# Mutating a minibinder against a ketosteroid isomerase-related protein

The target was the ketosteroid isomerase-related protein from Haloferax larsenii.

Target sequence: MTTRNEDFSREDIDRIFEAWEDKDPVVPAEYWADDGVYIDPHYPESQYEGPEEVRRVLETSLQEIIAQPRLAIENLWKDDDTFVVEVQTNHRMMDGSEVDYPQVFVIETEDGEITRWQSYLPFSRPE

Starting binder sequence: SRVPIRPLLIIALSEAAEAPERTPEALRRIARRLVRRFHGLDPDSEEGARVVEELVDAFLEKYGPEFFP

Computed backbone of the complex, before any changes:
């Protein structure tokens, strides 16, 4: 059985995106270390720490904001335990609109777990 | 492999927009940090300084002076 001591890889990112696109908040959140943080400018200004907080914010997003997530990896770079992922975001929103914008994720890992996931937008905050 | 300039522009924009002040000096500090972190270059070296200027120039070309107050 795999454990959190396995190296984090592109395959884990693929699994996280697949789960997100299946509207599953549990599988992605379980990758966070207990003290790992999630920072995303789409949400209130507080950080989210640990698997349970991450699961809750993802669940709220999937229930209230995003009808169908779609995330495509355009490019990925790895340096030691840090991943930089360029993503094209093409969500269908609960109000029926569709959004299309690039994001960059910087994902820091240790022992197969996410210690910091920071999302970067081509703008600091939607208005 | 080395992260290209394009994704670094998205990171730089997001960080510069959140900085306490939107100045060319703040942008340059961010650019120096990104070059060190993602290219592994000393921003005061000849090569590092050149990449910092490339990032700053690309930022200004894409987002323009309107980004600064």
């Amino acid at each position: 059985m795999t454990t959190r001591n396995e190296d984090f890889s592109r395959e884990d990112i693929d699994r996280i995106f697949e789960a997100w696109e299946d509207k599953d908040p549990v599988v992605p959140a379980e990758y966070w270390a207990d003290d790992g943080v999630y920072i995303d400018p789409h949400y209130p200004e507080s950080q989210y720490e640990g698997p349970e907080e991450v699961r809750r914010v993802l669940e709220t997003s999937l229930q209230e904001i995003i009808a169908q997530p779609r995330l495509a990896i355009e490019n990925l770079w790895k340096d030691d335990d840090t991943f930089v992922v360029e993503v094209q975001t093409n969500h269908r929103m609960m109000d029926g609109s569709e959004v299309d914008y690039p994001q960059v994720f910087v994902i820091e890992t240790e022992d197969g777990e996410i210690t910091r996931w920071q999302s970067y937008l081509p703008f600091s905050r939607p208005e | 492999s080395r992260v290209p300039i394009r994704p670094l522009l998205i990171i730089a924009l997001s960080e510069a927009a959140e900085a306490p002040e939107r100045t060319p000096e703040a942008l340059r500090r961010i650019a120096r940090r990104l070059v060190r972190r993602f290219h592994g270059l000393d921003p005061d070296s000849e090569e590092g300084a050149r990449v910092v200027e490339e990032l700053v120039d690309a930022f200004l070309e894409k987002y323009g002076p309107e980004f600064f107050p």

All structures and binding outcomes described here were predicted by computation, not measured.

## Candidate 1: I11Q

Mutation: I11Q, in the binder's first helix. Predicted effect on its hold on the target: far looser. I11 had rested against target V104 and Y120, whereas the glutamine variant could not be placed on the target with confidence. A polar amide presumably made a poor substitute for isoleucine on this hydrophobic patch. I11 was retained.

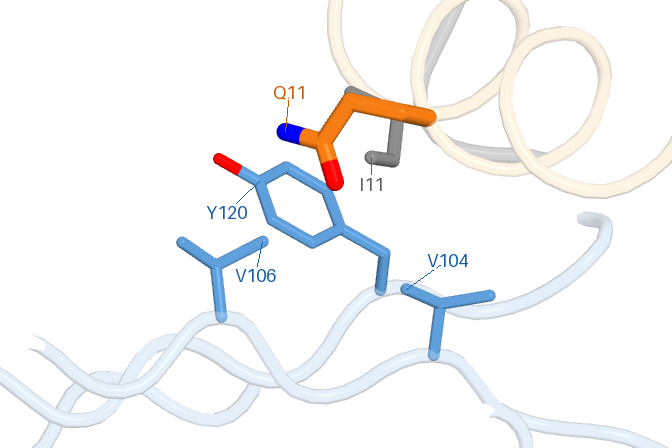
I11Q laid onto the earlier design's pose, with the old side chain in gray, the new one in orange and target V104, V106 and Y120 in blue. Each close-up shows one of several predicted models, with close polar atoms joined by dashes; the text counts only contacts that most of the models share.

## Candidate 2: A17F

Evaluated A17F, further along helix 1. This binder was predicted to bind more strongly than the starting design. Alanine had reached only target S124, while phenylalanine met F123 as well. The ring probably buried more nonpolar surface against this target loop. A17F was carried forward.

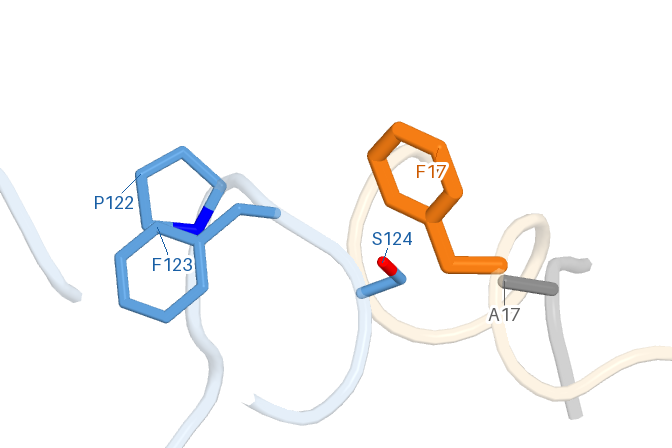
A17F beside target P122, F123 and S124.

## Candidate 3: P7A

By the model's reckoning, the P7A variant was about as good a binder as the best design so far. At this helix 1 position, proline and alanine both lay against target W77, suggesting that a small nonpolar group sufficed. The mutation was not kept.

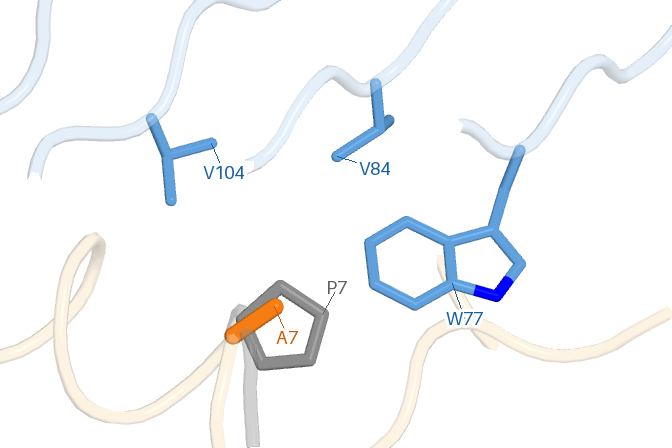
P7A with target W77, V84 and V104.

## Candidate 4: P4L

After P4L, in the binder's N-terminal loop, predicted binding was much as before. Proline had contacted target W77, and leucine sat against N75 instead. Binder R6 also gained a contact with target E86. These changes may have offset one another, and P4 stayed.

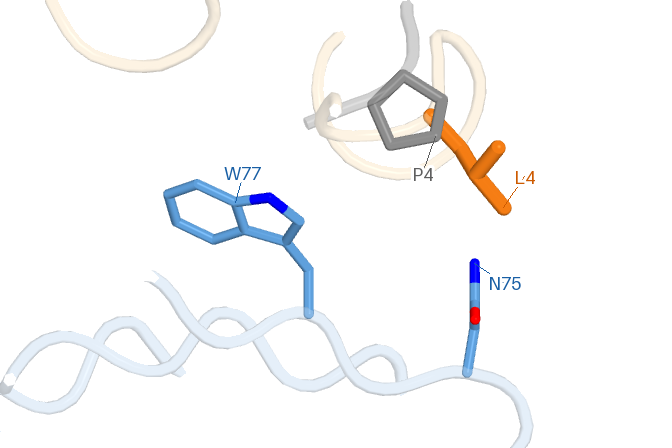
P4L near target N75 and W77.

## Candidate 5: L9V

Taken alone, L9V in helix 1 gave tighter predicted binding than the best design so far. Neither leucine nor valine made a lasting contact with the target, so contacts at this position did not explain the gain. L9V was carried forward alongside A17F.

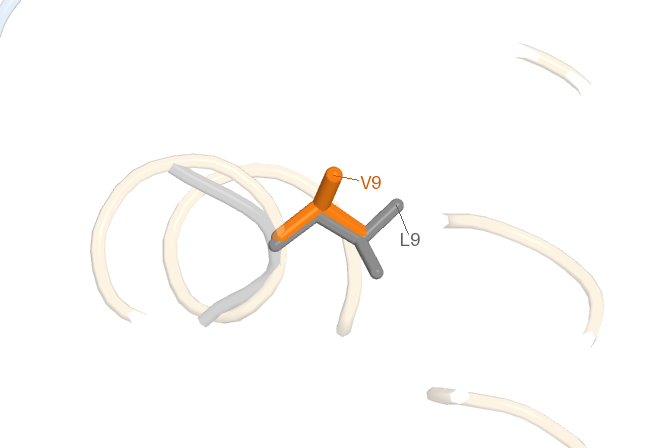
L9V, with no target residue close enough to be drawn.

## Candidate 6: F38M

Relative to the best design so far, F38M in helix 2 was predicted to bind far worse. Phenylalanine had covered V84 and V106 on the target's strands. Methionine only grazed V84 and lost V106. Although also hydrophobic, its flexible chain apparently could not replace a broad, rigid ring across these valines. F38 was retained.

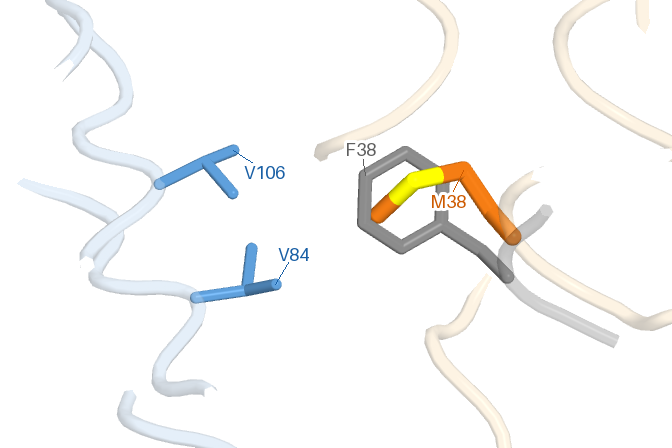
F38M with target V84 and V106.

## Candidate 7: F17S

Mutation: F17S, in helix 1. Modelled effect on the binder's grip: looser. In the best design so far, which now included V9, F17 lay along target P122, F123 and S124. Serine kept only F123, probably being too small and polar to cover the loop. The mutation was dropped.

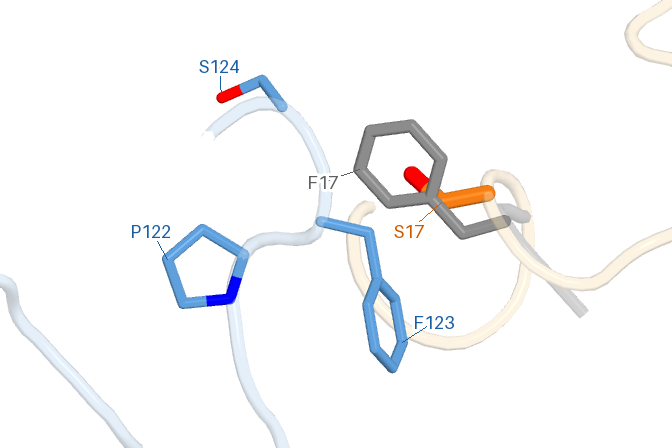
F17S next to target P122, F123 and S124.

## Candidate 8: R37E

Evaluated R37E, in helix 2. This binder was computed to bind more weakly than the best design so far. Arginine had formed a salt bridge with target E108, but glutamate found no consistent partner. Reversing the charge removed that attraction and may have added repulsion. R37 stayed.

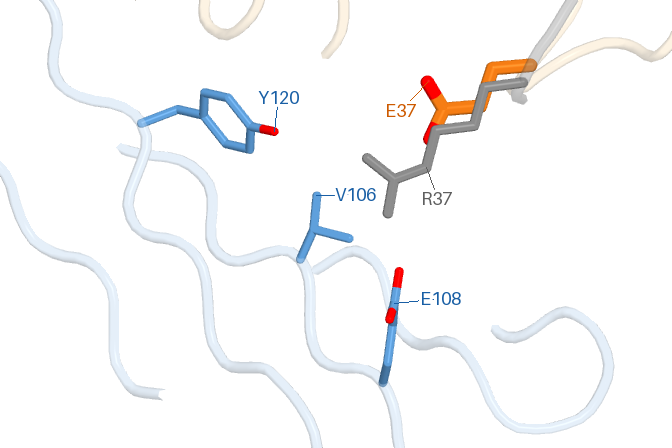
R37E with target V106, E108 and Y120.

## Candidate 9: I11F

By the model's reckoning, the helix 1 variant I11F was a far weaker binder than the best design so far. Isoleucine had fitted against target V104 and Y120, but with phenylalanine no reliable bound arrangement emerged. Together with I11Q, this suggested that the site required a particular shape as well as hydrophobicity, and that the ring was too bulky. I11 was kept.

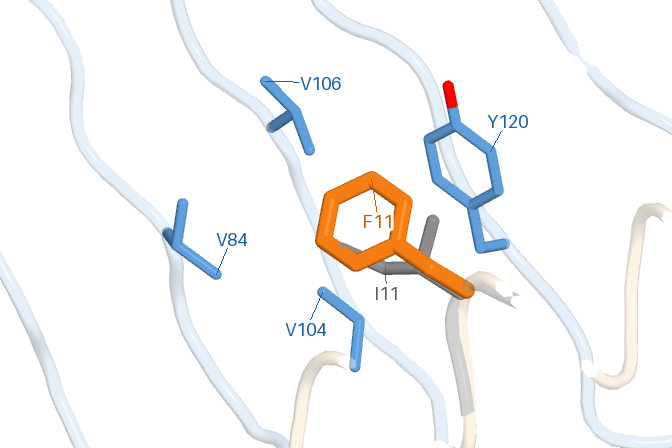
I11F with target V84, V104, V106 and Y120.

## Candidate 10: F17N

After F17N in helix 1, the binder was expected to bind more loosely. Asparagine held on to target S124 but gave up P122 and F123. A new hydrogen bond from binder R22 to target S124 apparently did not make up for the lost nonpolar packing. F17 remained.

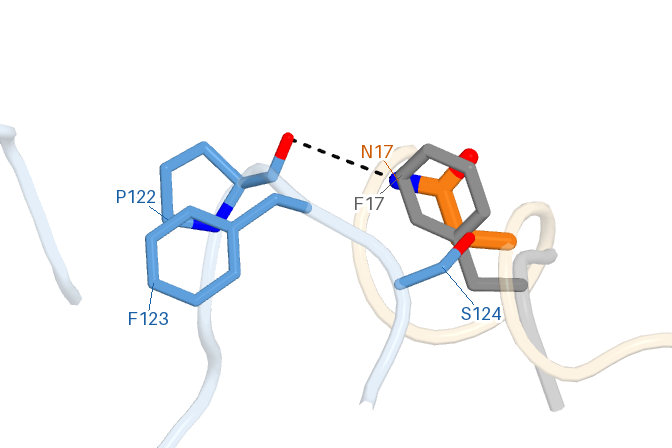
F17N alongside target P122, F123 and S124.

## Candidate 11: F17G

On its own, F17G gave weaker predicted binding than the best design so far. Where the ring had spanned target P122 to S124, glycine merely brushed F123, and binder I10 also lost its contact with target Q103. The missing side chain was the likely cause, and glycine may also have made helix 1 less stable. The mutation was set aside.

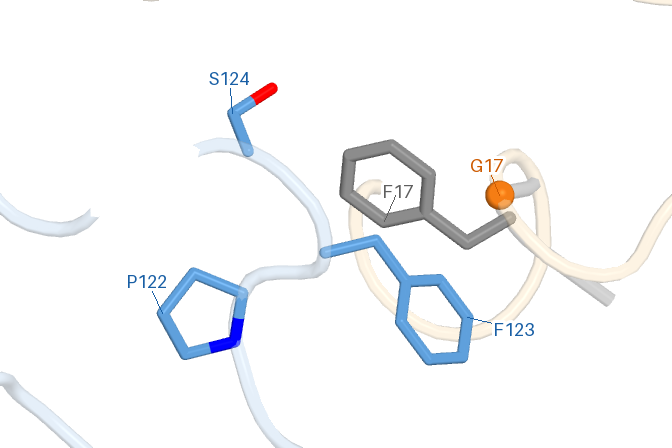
F17G with target P122, F123 and S124.

## Candidate 12: I11T

Relative to the best design so far, I11T was modelled as binding far worse. Threonine preserved this helix 1 position's contact with target Y120 but lost V104. It branches like isoleucine, yet is shorter and carries a hydroxyl, so branching without the full nonpolar reach seemed insufficient. I11 stayed.

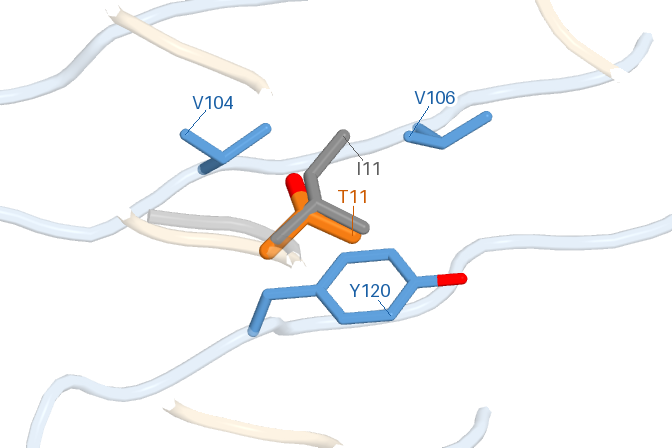
I11T near target V104, V106 and Y120.

## Candidate 13: E18D

Mutation: E18D, in helix 1. Predicted effect on the binder's hold: neither clearly tighter nor looser. Glutamate had made a salt bridge with target R125, which the shorter aspartate scarcely reached. Binder F17 also slipped off target P122. Neither contact appeared essential in this setting, and E18 was left in place.

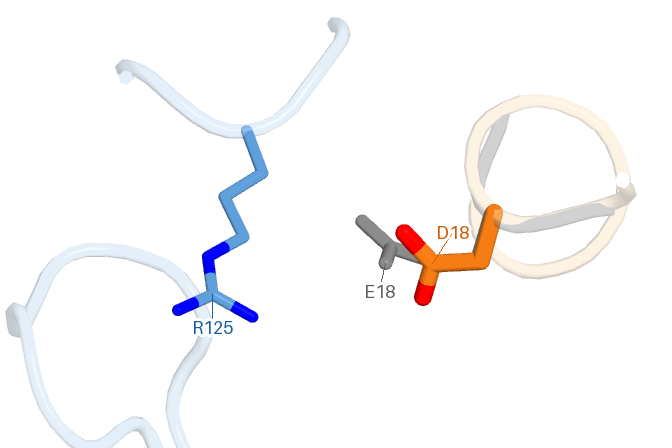
E18D beside target R125.

## Candidate 14: L13K

Evaluated L13K, in helix 1. This binder was predicted to bind much more weakly than the best design so far. Lysine kept leucine's contact with target P122 and added a hydrogen bond to its backbone, so the contacts alone did not account for the drop. A long, charged side chain may have been costly to fit so close to the loop. L13K was rejected.

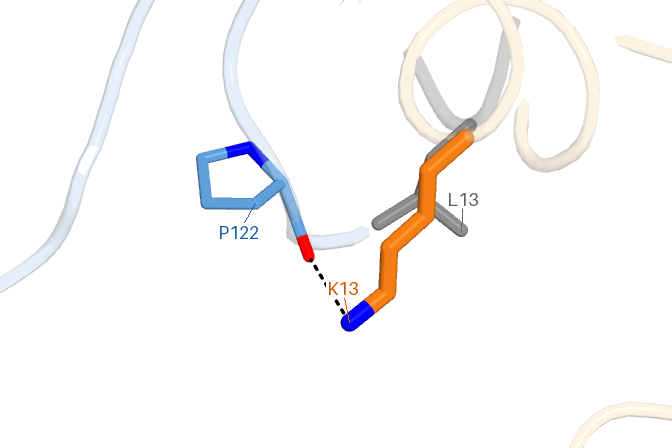
L13K next to target P122.

## Candidate 15: S1L

In the model's estimation, S1L at the binder's N-terminus made a weaker binder than the best design so far. Serine had only skimmed target K78 and D79. Leucine settled against both and against W77, and its backbone formed a hydrogen bond to D79. The added contacts left the decline unexplained. S1 was retained.

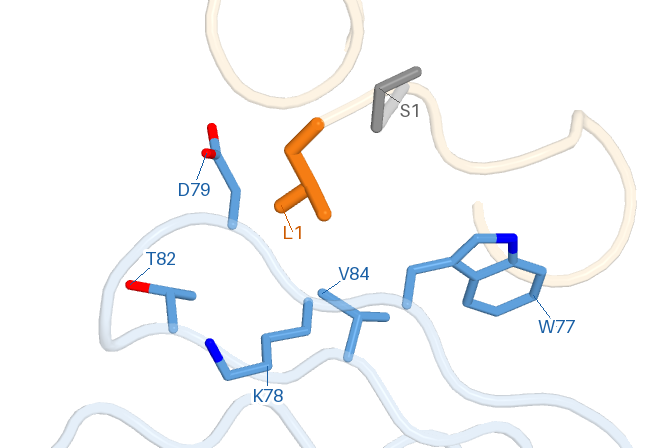
S1L with target W77, K78, D79, T82 and V84.

## Candidate 16: L13W

After L13W in helix 1, predicted binding was far looser. Tryptophan contacted target P122 as leucine had, hydrogen-bonded to its backbone and also reached F123, while binder F17 lost touch with P122. As with lysine, a larger residue gained contacts yet fared badly, which suggested crowding between the binder helix and the target loop. The mutation was not kept.

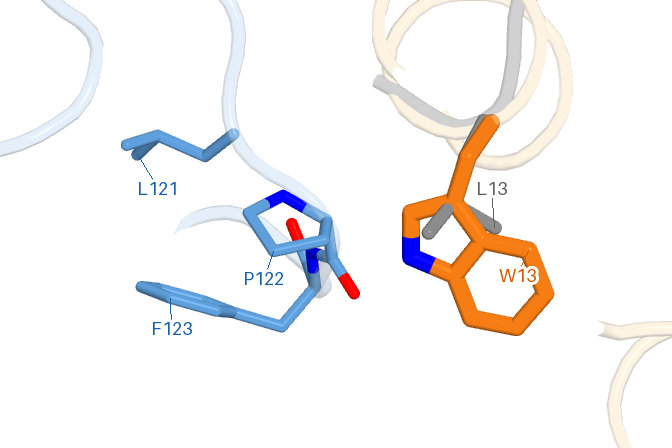
L13W beside target L121, P122 and F123.

## Candidate 17: F38H

Taken alone, F38H in helix 2 was expected to hold the target less tightly than the best design so far. Histidine kept target V106 but lost V84, and binder F17 parted from target P122. The penalty was milder than for methionine, perhaps because a flat ring, even a smaller and more polar one, partly mimicked phenylalanine. F38 stayed.

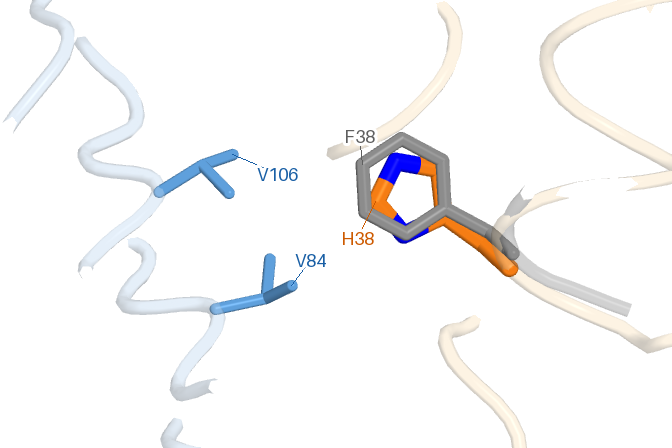
F38H near target V84 and V106.

## Candidate 18: F17T

Compared with the best design so far, F17T in helix 1 was predicted to bind worse. Packing along target P122, F123 and S124 shrank to a glancing contact with S124. Like serine, asparagine and glycine, threonine seemed to lack the broad nonpolar face that suited this loop. F17 was retained.

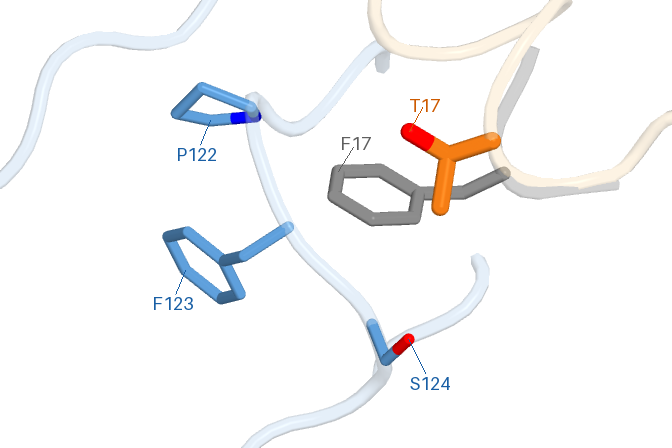
F17T with target P122, F123 and S124.

## Candidate 19: L13A

Mutation: L13A, in helix 1. Predicted effect on the binder's hold: tighter. Alanine still touched target P122, as leucine had, and the neighboring contacts shifted. Binder I10 gained target Y120 and P122 while losing Q103, and binder F17 lost P122. The backbones of binder S14 and target L121 formed a new hydrogen bond.

The smaller side chain plausibly let the helix settle closer to the target, which would also fit the poor results with lysine and tryptophan. L13A was carried forward.

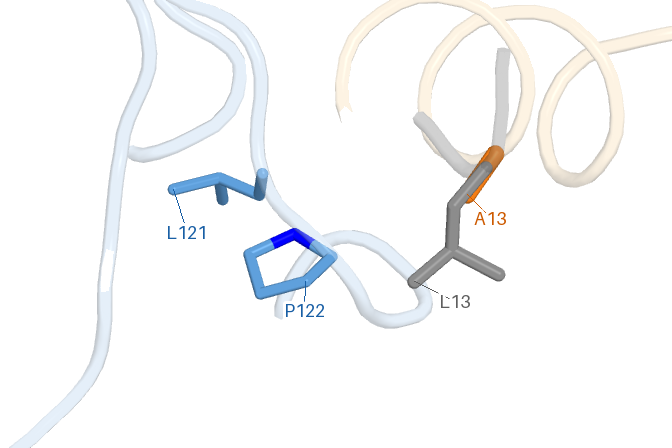
L13A beside target L121 and P122.

## The final design

The best design overall combined L9V, L13A and A17F. It was predicted to bind far better than the starting design, and its interface was modelled with confidence.

Final binder sequence: SRVPIRPLVIIAASEAFEAPERTPEALRRIARRLVRRFHGLDPDSEEGARVVEELVDAFLEKYGPEFFP

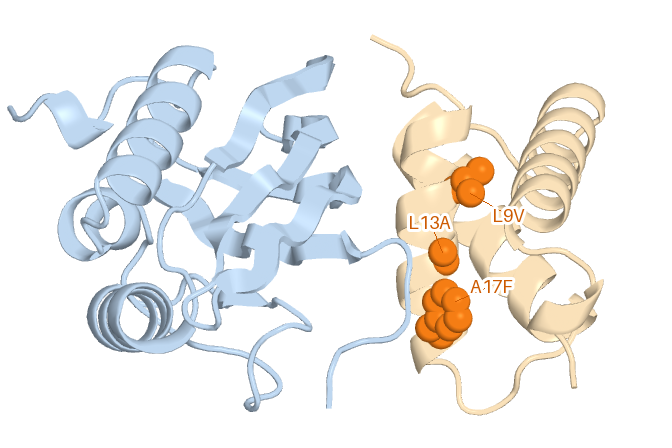
The whole final complex, with the target in pale blue, the binder in pale orange and the side chains changed by L9V, L13A and A17F as orange spheres.

## What this target wants from a binder

The predictions favored closely fitted hydrophobic side chains on the target's strands. Binder I11 lay against target V104 and Y120, and polar, shorter or bulkier replacements all carried large penalties. Binder F38 spanned target V84 and V106 better than methionine or histidine did. Binder I10, S14 and E15 also met the target around Y120, though they were never mutated.

Along the target loop from P122 to S124, the predictions favored a small residue at binder position 13 and a large nonpolar ring one helical turn later, at 17. Alanine and phenylalanine, respectively, were the best of those tried. Among the charges, binder R37 opposite target E108 was worth keeping, whereas shortening binder E18 near target R125 made little difference. Binder positions 4 and 7 each tolerated the one substitution tried, and valine was preferred at 9 without any steady target contact.

The changes to avoid, by these predictions, were polarity or extra bulk at binder position 11, loss of the phenyl ring at 38, long or bulky residues at 13, small or polar residues at 17, a negative charge at 37 and leucine at 1. At positions 1 and 13, added contacts came with weaker predicted binding, so extra contact alone was a poor guide to a better design.